Fitting a nanobody to the helices of FliS

How does a binder grip a surface that is both greasy and acidic? This site on FliS, a flagellar secretion chaperone from Bacillales, is built from helices that mix hydrophobic side chains with glutamates. A nanobody has to cover the nonpolar parts while leaving the charges either exposed to water or suitably paired. All structures and binding outcomes here come from computation, and none has been measured.

Target sequence: MINSPYQKYQQSSVQTATSSQLVIMLYEGAIRFTKAGIEGIKKRNYEMANNNLKKAQAIIHELIASLNHNYEISKNLVVIYEYMLHLLIQSNVKKDEALANEVLEHLSELREAWKQAAKQSVGQLQTGAGSF

Starting nanobody sequence: EVQLVESGGGTVQPGGSLRLSCEVSGTIYRIMVFGWDRQAPGKQRELVATIRNTGLITYADSVKGRFAISRDKDKNTVYLEMNNLKPEDTAVYYCDVRDLSPRTMRTKESWGQGTQVTVSS

Structure prediction before any mutation:
Amino acid sequence: MINSPYQKYQQSSVQTATSSQLVIMLYEGAIRFTKAGIEGIKKRNYEMANNNLKKAQAIIHELIASLNHNYEISKNLVVIYEYMLHLLIQSNVKKDEALANEVLEHLSELREAWKQAAKQSVGQLQTGAGSF
Amino acid sequence: EVQLVESGGGTVQPGGSLRLSCEVSGTIYRIMVFGWDRQAPGKQRELVATIRNTGLITYADSVKGRFAISRDKDKNTVYLEMNNLKPEDTAVYYCDVRDLSPRTMRTKESWGQGTQVTVSS
């Protein structure tokens, strides 16, 4: 009577919204650490650059680990995340802020895309439309 | 819009070699993966080789050791060196790319019209 298919649907919708909030928070943290890493490069404070760029890499690893492979988008995100890891590593090795600035561009666009997706998920929950 | 132009196909005898080229142009943001697929008559399209923008290369088992994928980073051009060709390599070969879509932060796959490779006795 009380436990029915609609409880399973509600739980799935809550997990989707929580996943979007977590992903957005991770993007924001990665942006913060990447910016601090760039500042370290500009100031020739290579300990600051190294520490902050490695923290950004750790967040990208968390993003990869948190991917839900039931979604097709996860295959595309893996490729994008691995490219951003490559850029962060090369930026730190070469002390090249341009590579890290490219990561900032991608992180900012990912954050905005997930904010838009989070709004659509809430709307879909209210209207019953399909997931995006 | 991404445009892909394959070239280098043709007819060769078994044991022969060919070099395919794929020139990528048009509205490109950031190509993440270059690839070659093939489709033999009456068969499904299959992956042959890929090279990521990081340099990571993969091959299908059927071509490993005989084919080599490479790219010219400055020209957005990818090559497929095909050596020791066999009749079963006869197919239309398609170049494909996955380009980063900036607004969606997803990849968009595009492919060309293909180039015929025929290996005949």

Numbering is sequential along each chain, with no antibody scheme. All three binding loops, CDR1 to CDR3, meet the target in the starting model. Each variant is made from the running best, initially this starting design, and compared with it.

What happens with Leu56→Arg, which puts a positive charge in the binder's CDR2?

Result: The substitution is predicted to be severely damaging. Leu56 has no consistent target contact, yet with arginine the nanobody cannot be placed reliably. The contacts do not explain the loss, and leucine stays.

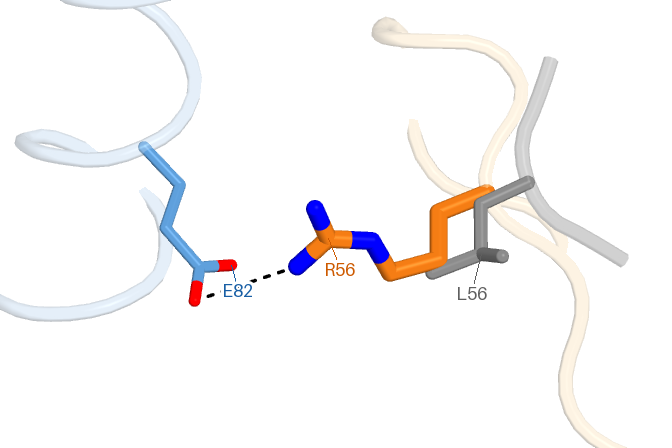
Leu56→Arg is shown with the old side chain in gray, the new one in orange and target Glu82 in blue. Here and below, any dashes link polar atoms that lie close in one sampled model; only those that persist from model to model count as bonds in the text.

How does Pro102→Tyr, which brings an aromatic ring into CDR3, fare?

Result: It comes out far behind in the prediction. In the starting model Pro102 only grazes target Glu109, and the tyrosine variant has no dependable binding geometry. Proline restricts the backbone, so it may matter by shaping the loop.

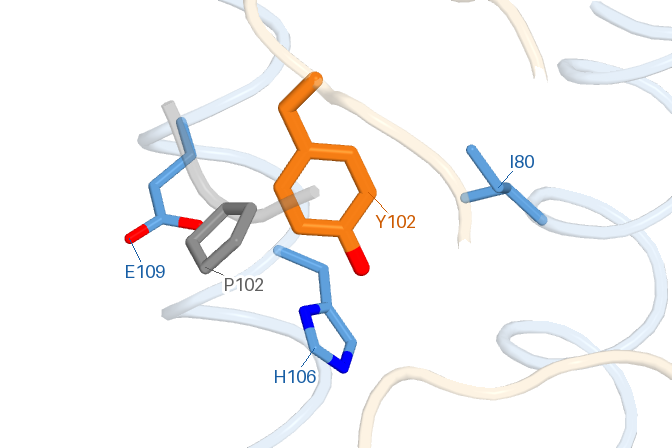
Pro102→Tyr is laid onto the earlier design's pose beside target Ile80, His106 and Glu109.

What does Thr107→Lys, a longer and positively charged side chain in CDR3, do?

Result: It is predicted to boost binding, and the variant becomes the running best. Threonine hydrogen-bonds to target Asn76, whereas lysine lies against Asn76 and forms a salt bridge with target Glu72. Its length probably lets it rest on one residue while delivering a charge to the other.

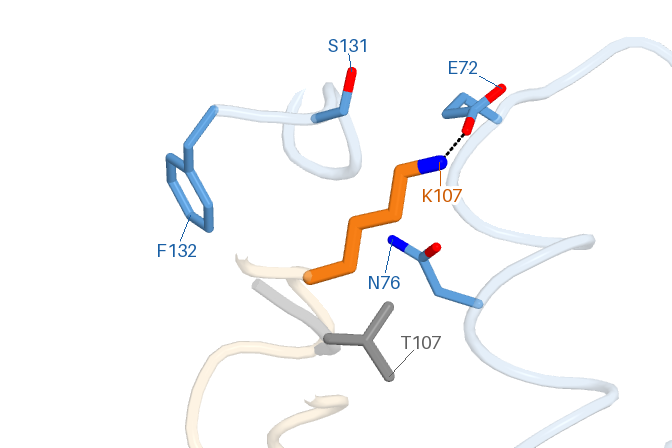
Thr107→Lys appears with target Glu72, Asn76, Ser131 and Phe132.

With Lys107 in place, what comes of Pro102→Ile in CDR3?

Result: Predicted binding is sharply diminished. In the running best the loop's contacts have shifted, and Pro102 now nestles against target Ile80, His106 and Leu110. Isoleucine is nonpolar too, but it yields no reliable complex, which suggests that hydrophobic character alone is insufficient here.

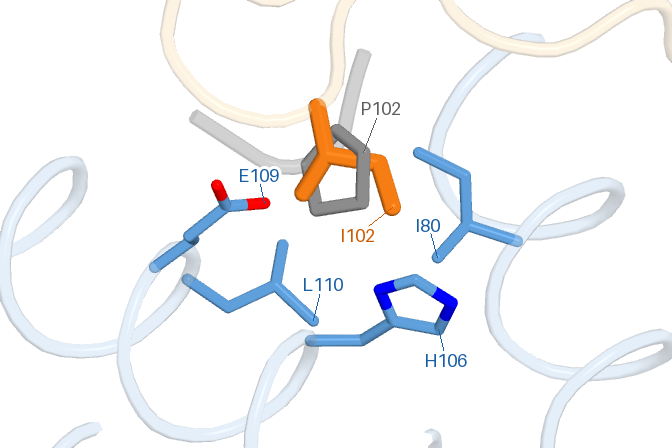
Pro102→Ile is drawn among target Ile80, His106, Glu109 and Leu110.

How does CDR3 respond to Ser101→Pro, one position earlier?

Result: This is predicted to be highly damaging. Ser101 makes only glancing contact with target Ile80, and with proline the nanobody's placement becomes uncertain. Proline removes a hydroxyl and a backbone NH while limiting backbone angles, any of which might disturb the loop.

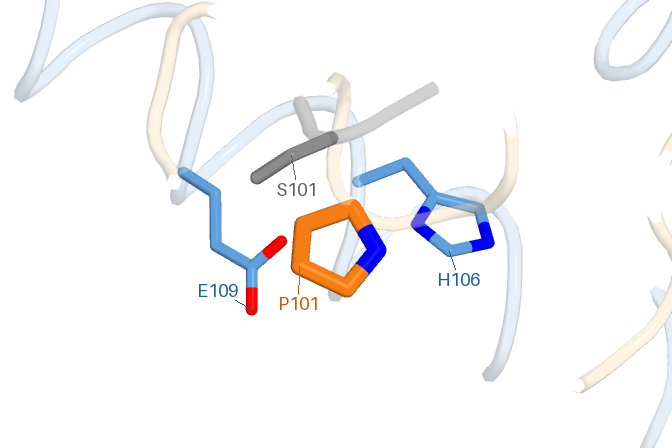
Ser101→Pro is shown with target His106 and Glu109.

What about Lys107→Pro, farther along CDR3?

Result: The variant falls far behind in the prediction. Lys107 pairs with target Glu72 and leans on Asn76, while the proline variant finds no convincing fit. Proline cannot supply that salt bridge, and it may also bend the backbone unfavorably.

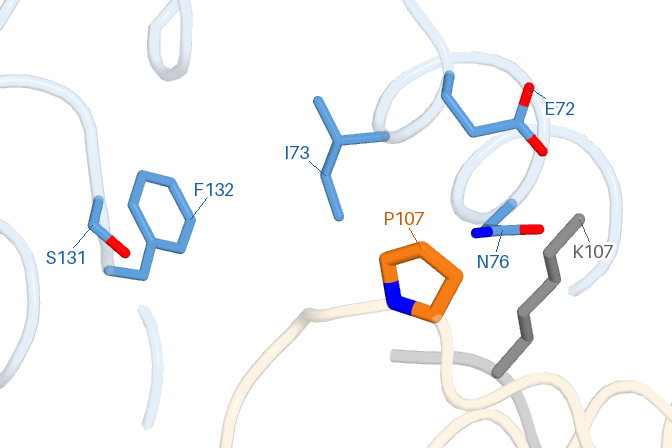
Lys107→Pro appears beside target Glu72, Ile73 and Asn76.

What follows from Met105→Ile, which swaps a flexible CDR3 side chain for a branched one?

Result: It is predicted to diminish binding. In the running best, Met105 sits among target Ile73, Leu77, Leu110, Ala113 and Trp114, with a backbone hydrogen bond to Asn76. Isoleucine keeps most of this but trades Trp114 for target Phe132, and binder Lys107 loses its salt bridge to Glu72. The branched shape may seat the loop differently, with effects beyond its own position.

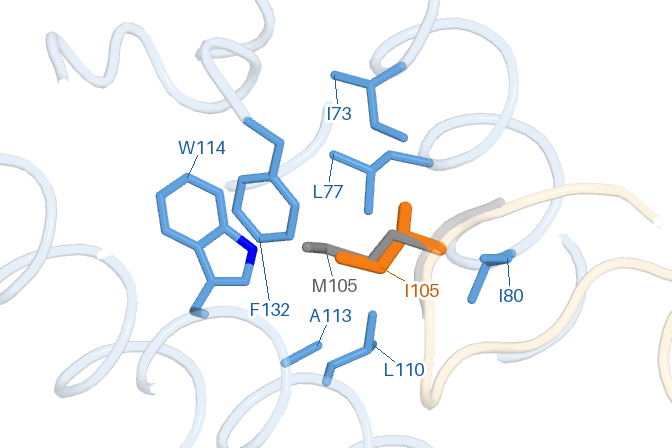
Met105→Ile is drawn with target Ile73, Leu77, Leu110, Ala113, Trp114 and Phe132.

How does Pro102→Asp, a small acidic replacement in CDR3, compare?

Result: It is predicted to be very damaging, and no trustworthy arrangement of the complex emerges. Aspartate would bring a charge to where proline meets target Ile80, His106 and Leu110, near the acidic Glu109. That mismatch probably adds to the cost of losing proline's shape.

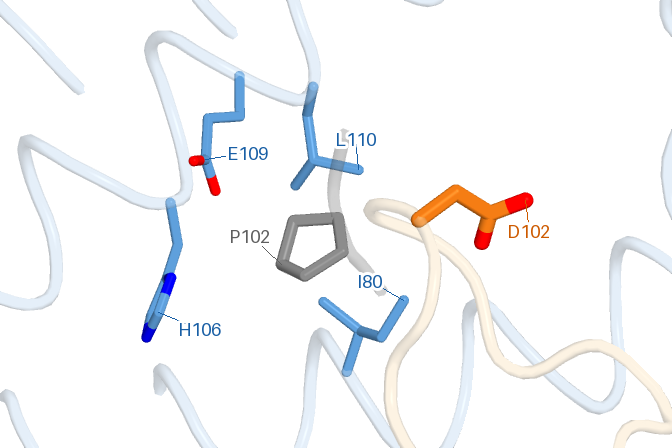
Pro102→Asp is overlaid on the earlier design's pose with target Ile80, His106, Glu109 and Leu110.

What is the effect of Arg106→His in the binder's CDR3?

Result: The prediction puts it far behind. Arginine only brushes target Asn76, Gly128 and Phe132, and histidine retains a faint contact with Asn76. Such small differences do not account for so large a drop, though losing positive charge near an acidic surface could contribute.

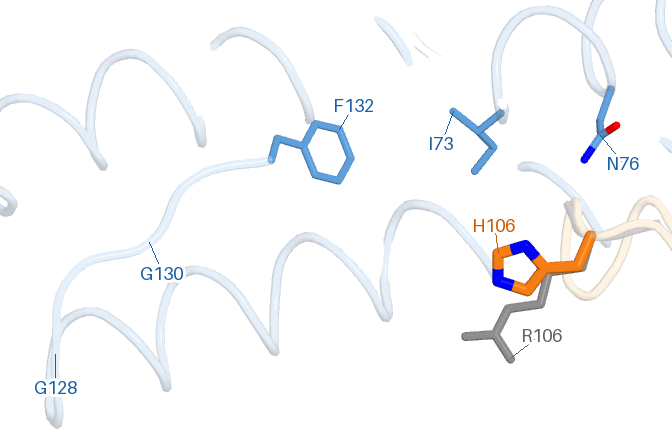
Arg106→His is shown with target Ile73, Asn76, Gly128 and Phe132.

Where does Leu100→Met, an exchange of nonpolar side chains in CDR3, leave the design?

Result: It is predicted to be tolerated, with essentially no change, and the running best keeps leucine. Both side chains rest against target Asn76, Val79 and Ile80. Their similar size and greasiness seem to serve this patch about equally.

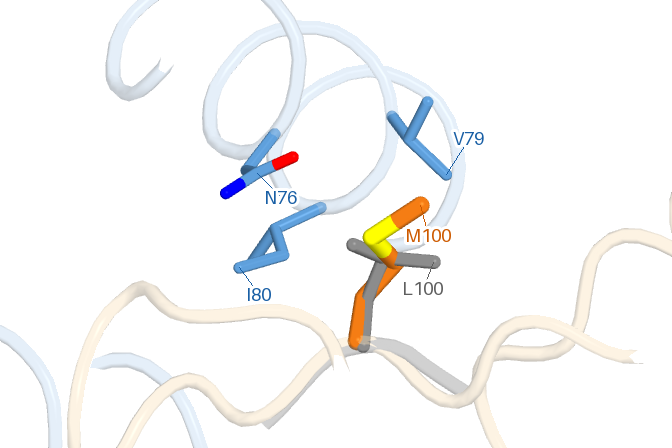
Leu100→Met appears against target Asn76, Val79 and Ile80.

What does Arg52→Phe, from a charged to an aromatic side chain in CDR2, bring?

Result: It is predicted to diminish binding greatly. Arg52 lies along target Val79 and forms a salt bridge with Glu82, whereas the phenylalanine variant cannot be positioned with confidence. A ring could cover valine but cannot pair with glutamate in the same way, so the charge is probably important.

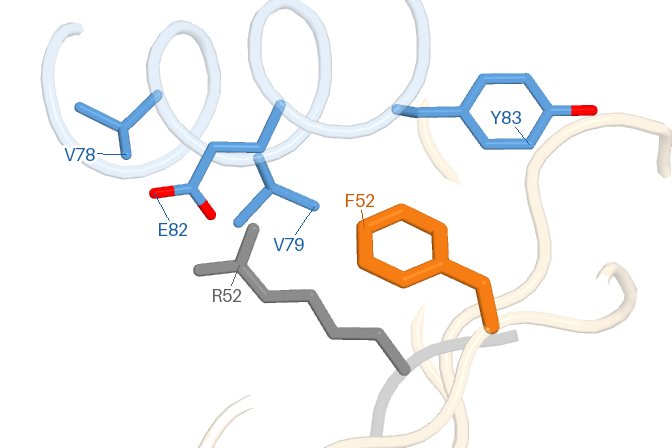
Arg52→Phe is drawn with target Val78, Val79, Glu82 and Tyr83.

How does Asn53→Ser, a smaller polar residue in CDR2, turn out?

Result: It comes out ahead in the prediction and joins Lys107 in the running best. Asparagine presses against target Tyr83, while serine scarcely reaches it. Reduced contact does not itself explain a gain, but the smaller residue may ease crowding or avoid partly burying an amide.

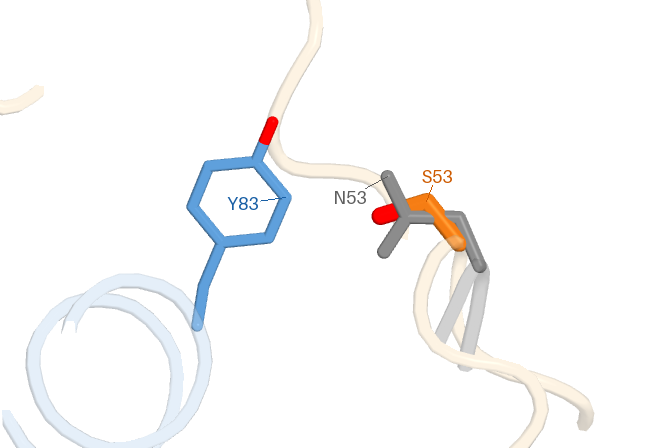
Asn53→Ser is shown next to target Tyr83.

What happens with Pro102→Val, a compact branched residue in CDR3?

Result: The variant comes out behind in the prediction. Valine keeps proline's contacts with target Ile80, His106 and Leu110. Elsewhere, however, binder Ile31 loses target His106, binder Arg103 loses target Glu109, and binder Met105 loses target Ala113. Valine's similar size may let it fill the space without holding the loop as proline does.

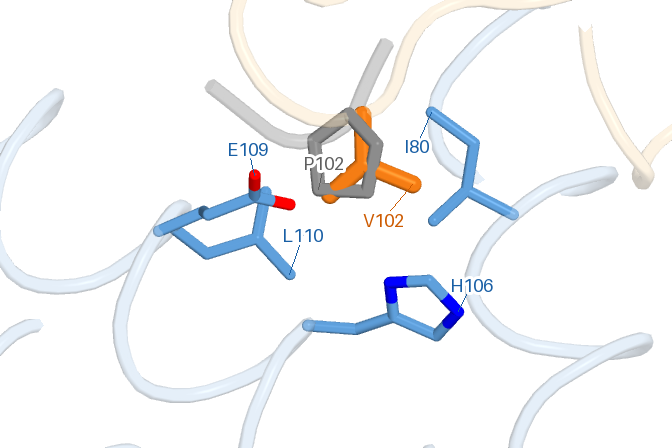
Pro102→Val appears among target Ile80, His106, Glu109 and Leu110.

How does the design take Met105→Leu in CDR3?

Result: This substitution is predicted to be strongly damaging. Leucine still meets target Ile73, Ala113 and Trp114, but gives up methionine's contacts with Leu77 and Leu110 and the backbone hydrogen bond to Asn76. Together with the isoleucine variant, this suggests that the pocket prefers a flexible, unbranched chain.

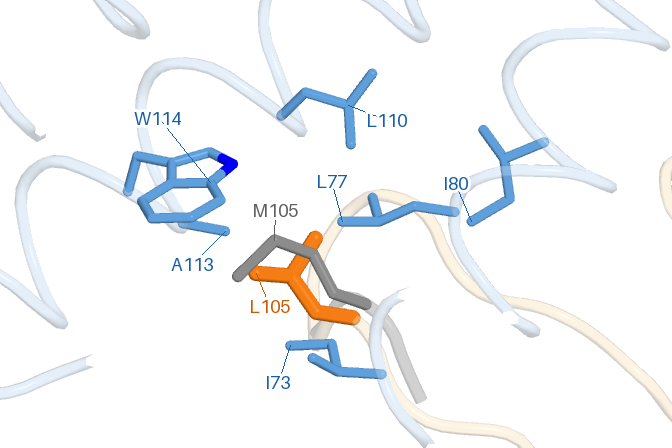
Met105→Leu is drawn with target Ile73, Leu77, Leu110, Ala113 and Trp114.

What comes of Ser101→Tyr, which carries a CDR3 hydroxyl out on an aromatic ring?

Result: Modelled binding is heavily diminished. Serine just skims target Ile80, and with tyrosine the complex has no well-defined arrangement. Since proline also fares badly here, the loop may need a small, adaptable residue at this point.

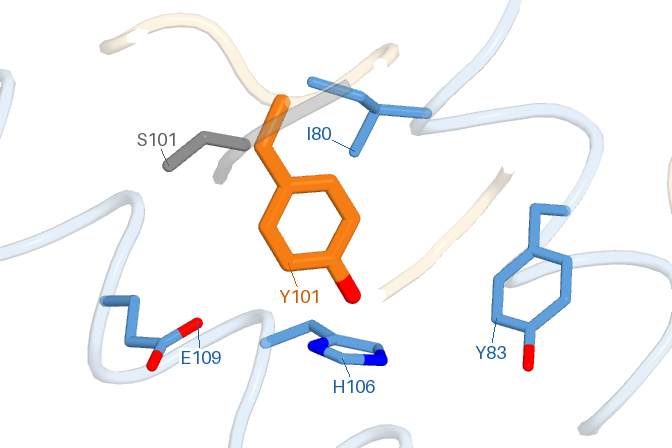
Ser101→Tyr is laid onto the earlier design's pose with target Ile80, Tyr83, His106 and Glu109.

What does Thr54→Tyr do in CDR2?

Result: It is predicted to be damaging. Threonine and tyrosine both sit against target Tyr83 and His86, so the contacts offer no clear cause. The larger ring gains no new partner and may simply be harder to accommodate.

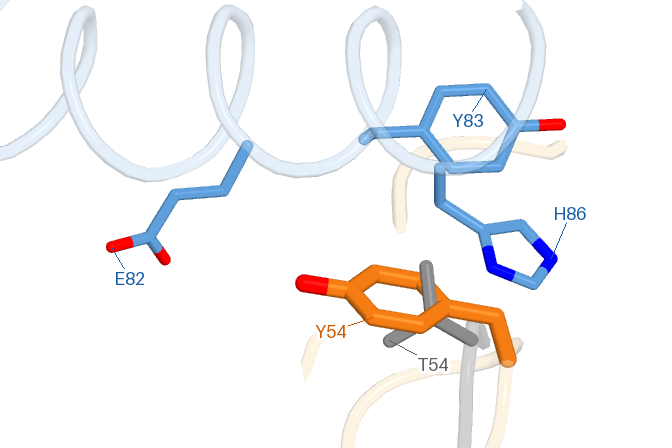
Thr54→Tyr is shown beside target Glu82, Tyr83 and His86.

How does Leu100→Tyr fare in CDR3?

Result: It is predicted to be advantageous and is carried forward with Ser53 and Lys107. Tyrosine touches the same target residues as leucine: Asn76, Val79 and Ile80. A broad ring with a polar tip may cover this partly polar patch better than leucine or methionine, although the unchanged partners cannot confirm that.

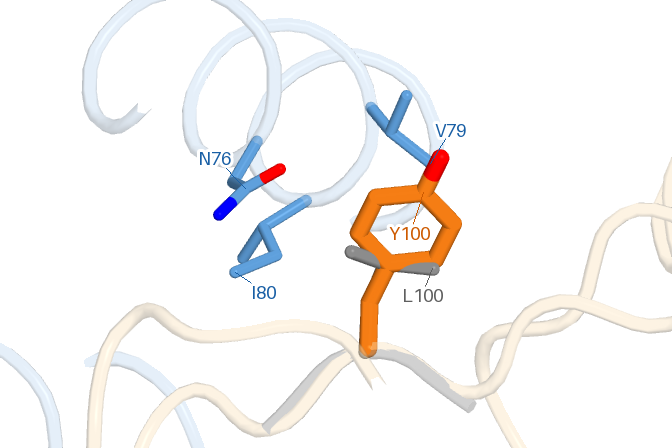
Leu100→Tyr appears against target Asn76, Val79 and Ile80.

What follows from Arg106→Pro in the binder's CDR3?

Result: It lands far behind in the prediction. Arginine has only a light contact with target Asn76, yet the proline variant lacks a credible binding mode. Both replacements tried here remove a full positive charge, which may be the common cause, and proline could also distort the loop.

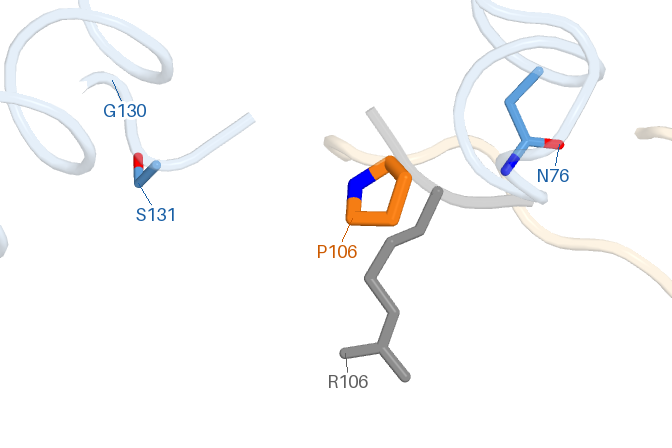
Arg106→Pro is drawn with target Asn76, Gly130 and Ser131.

The best design overall carries Asn53→Ser + Leu100→Tyr + Thr107→Lys. It comes out far ahead of the start in the prediction, and its interface is modelled with confidence.

Final nanobody sequence: EVQLVESGGGTVQPGGSLRLSCEVSGTIYRIMVFGWDRQAPGKQRELVATIRSTGLITYADSVKGRFAISRDKDKNTVYLEMNNLKPEDTAVYYCDVRDYSPRTMRKKESWGQGTQVTVSS

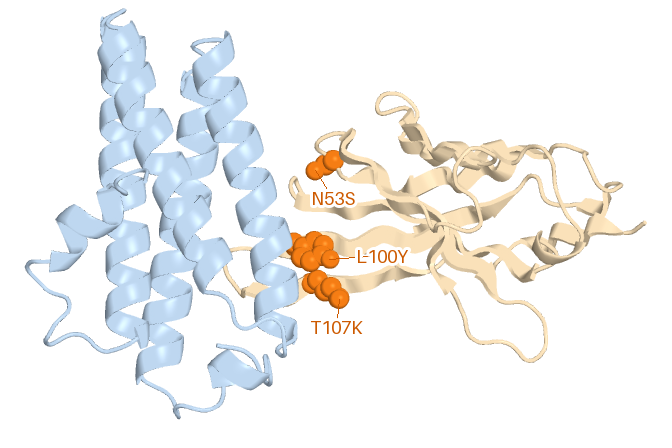
The whole final complex is shown with the target in pale blue, the binder in pale orange and the side chains that differ from the start as orange spheres.

What, then, does this target want from a binder? The predictions favor closely fitted nonpolar contacts from CDR3. Binder position 105 does best with unbranched methionine, reaching target Ile73, Leu77, Leu110, Ala113 and Trp114. Position 102 prefers proline against target Ile80, His106 and Leu110, and position 100 prefers tyrosine over target Asn76, Val79 and Ile80. Around target Tyr83, binder Ile31 and Thr54 extend the packing, with a small serine favored at position 53.

They also favor long, positive side chains facing the glutamates. Binder Lys107 pairs with target Glu72, and binder Arg52 with target Glu82. Binder Arg30 pairs with target Glu102 and Glu105, and binder Arg103 rests against target Glu109, though no variant tests these two positions or Ile31.

The predictions argue against branched replacements for binder Met105, replacing Pro102, giving up the salt bridges, putting proline at 101, 106 or 107, or putting tyrosine at 54 or 101. Positive charge is not favored everywhere, as Leu56→Arg shows. Nor does sparse contact make a position free to change: binder Leu56, Ser101 and Arg106 touch the target little or not at all, yet every substitution tried at them is predicted to be severely damaging.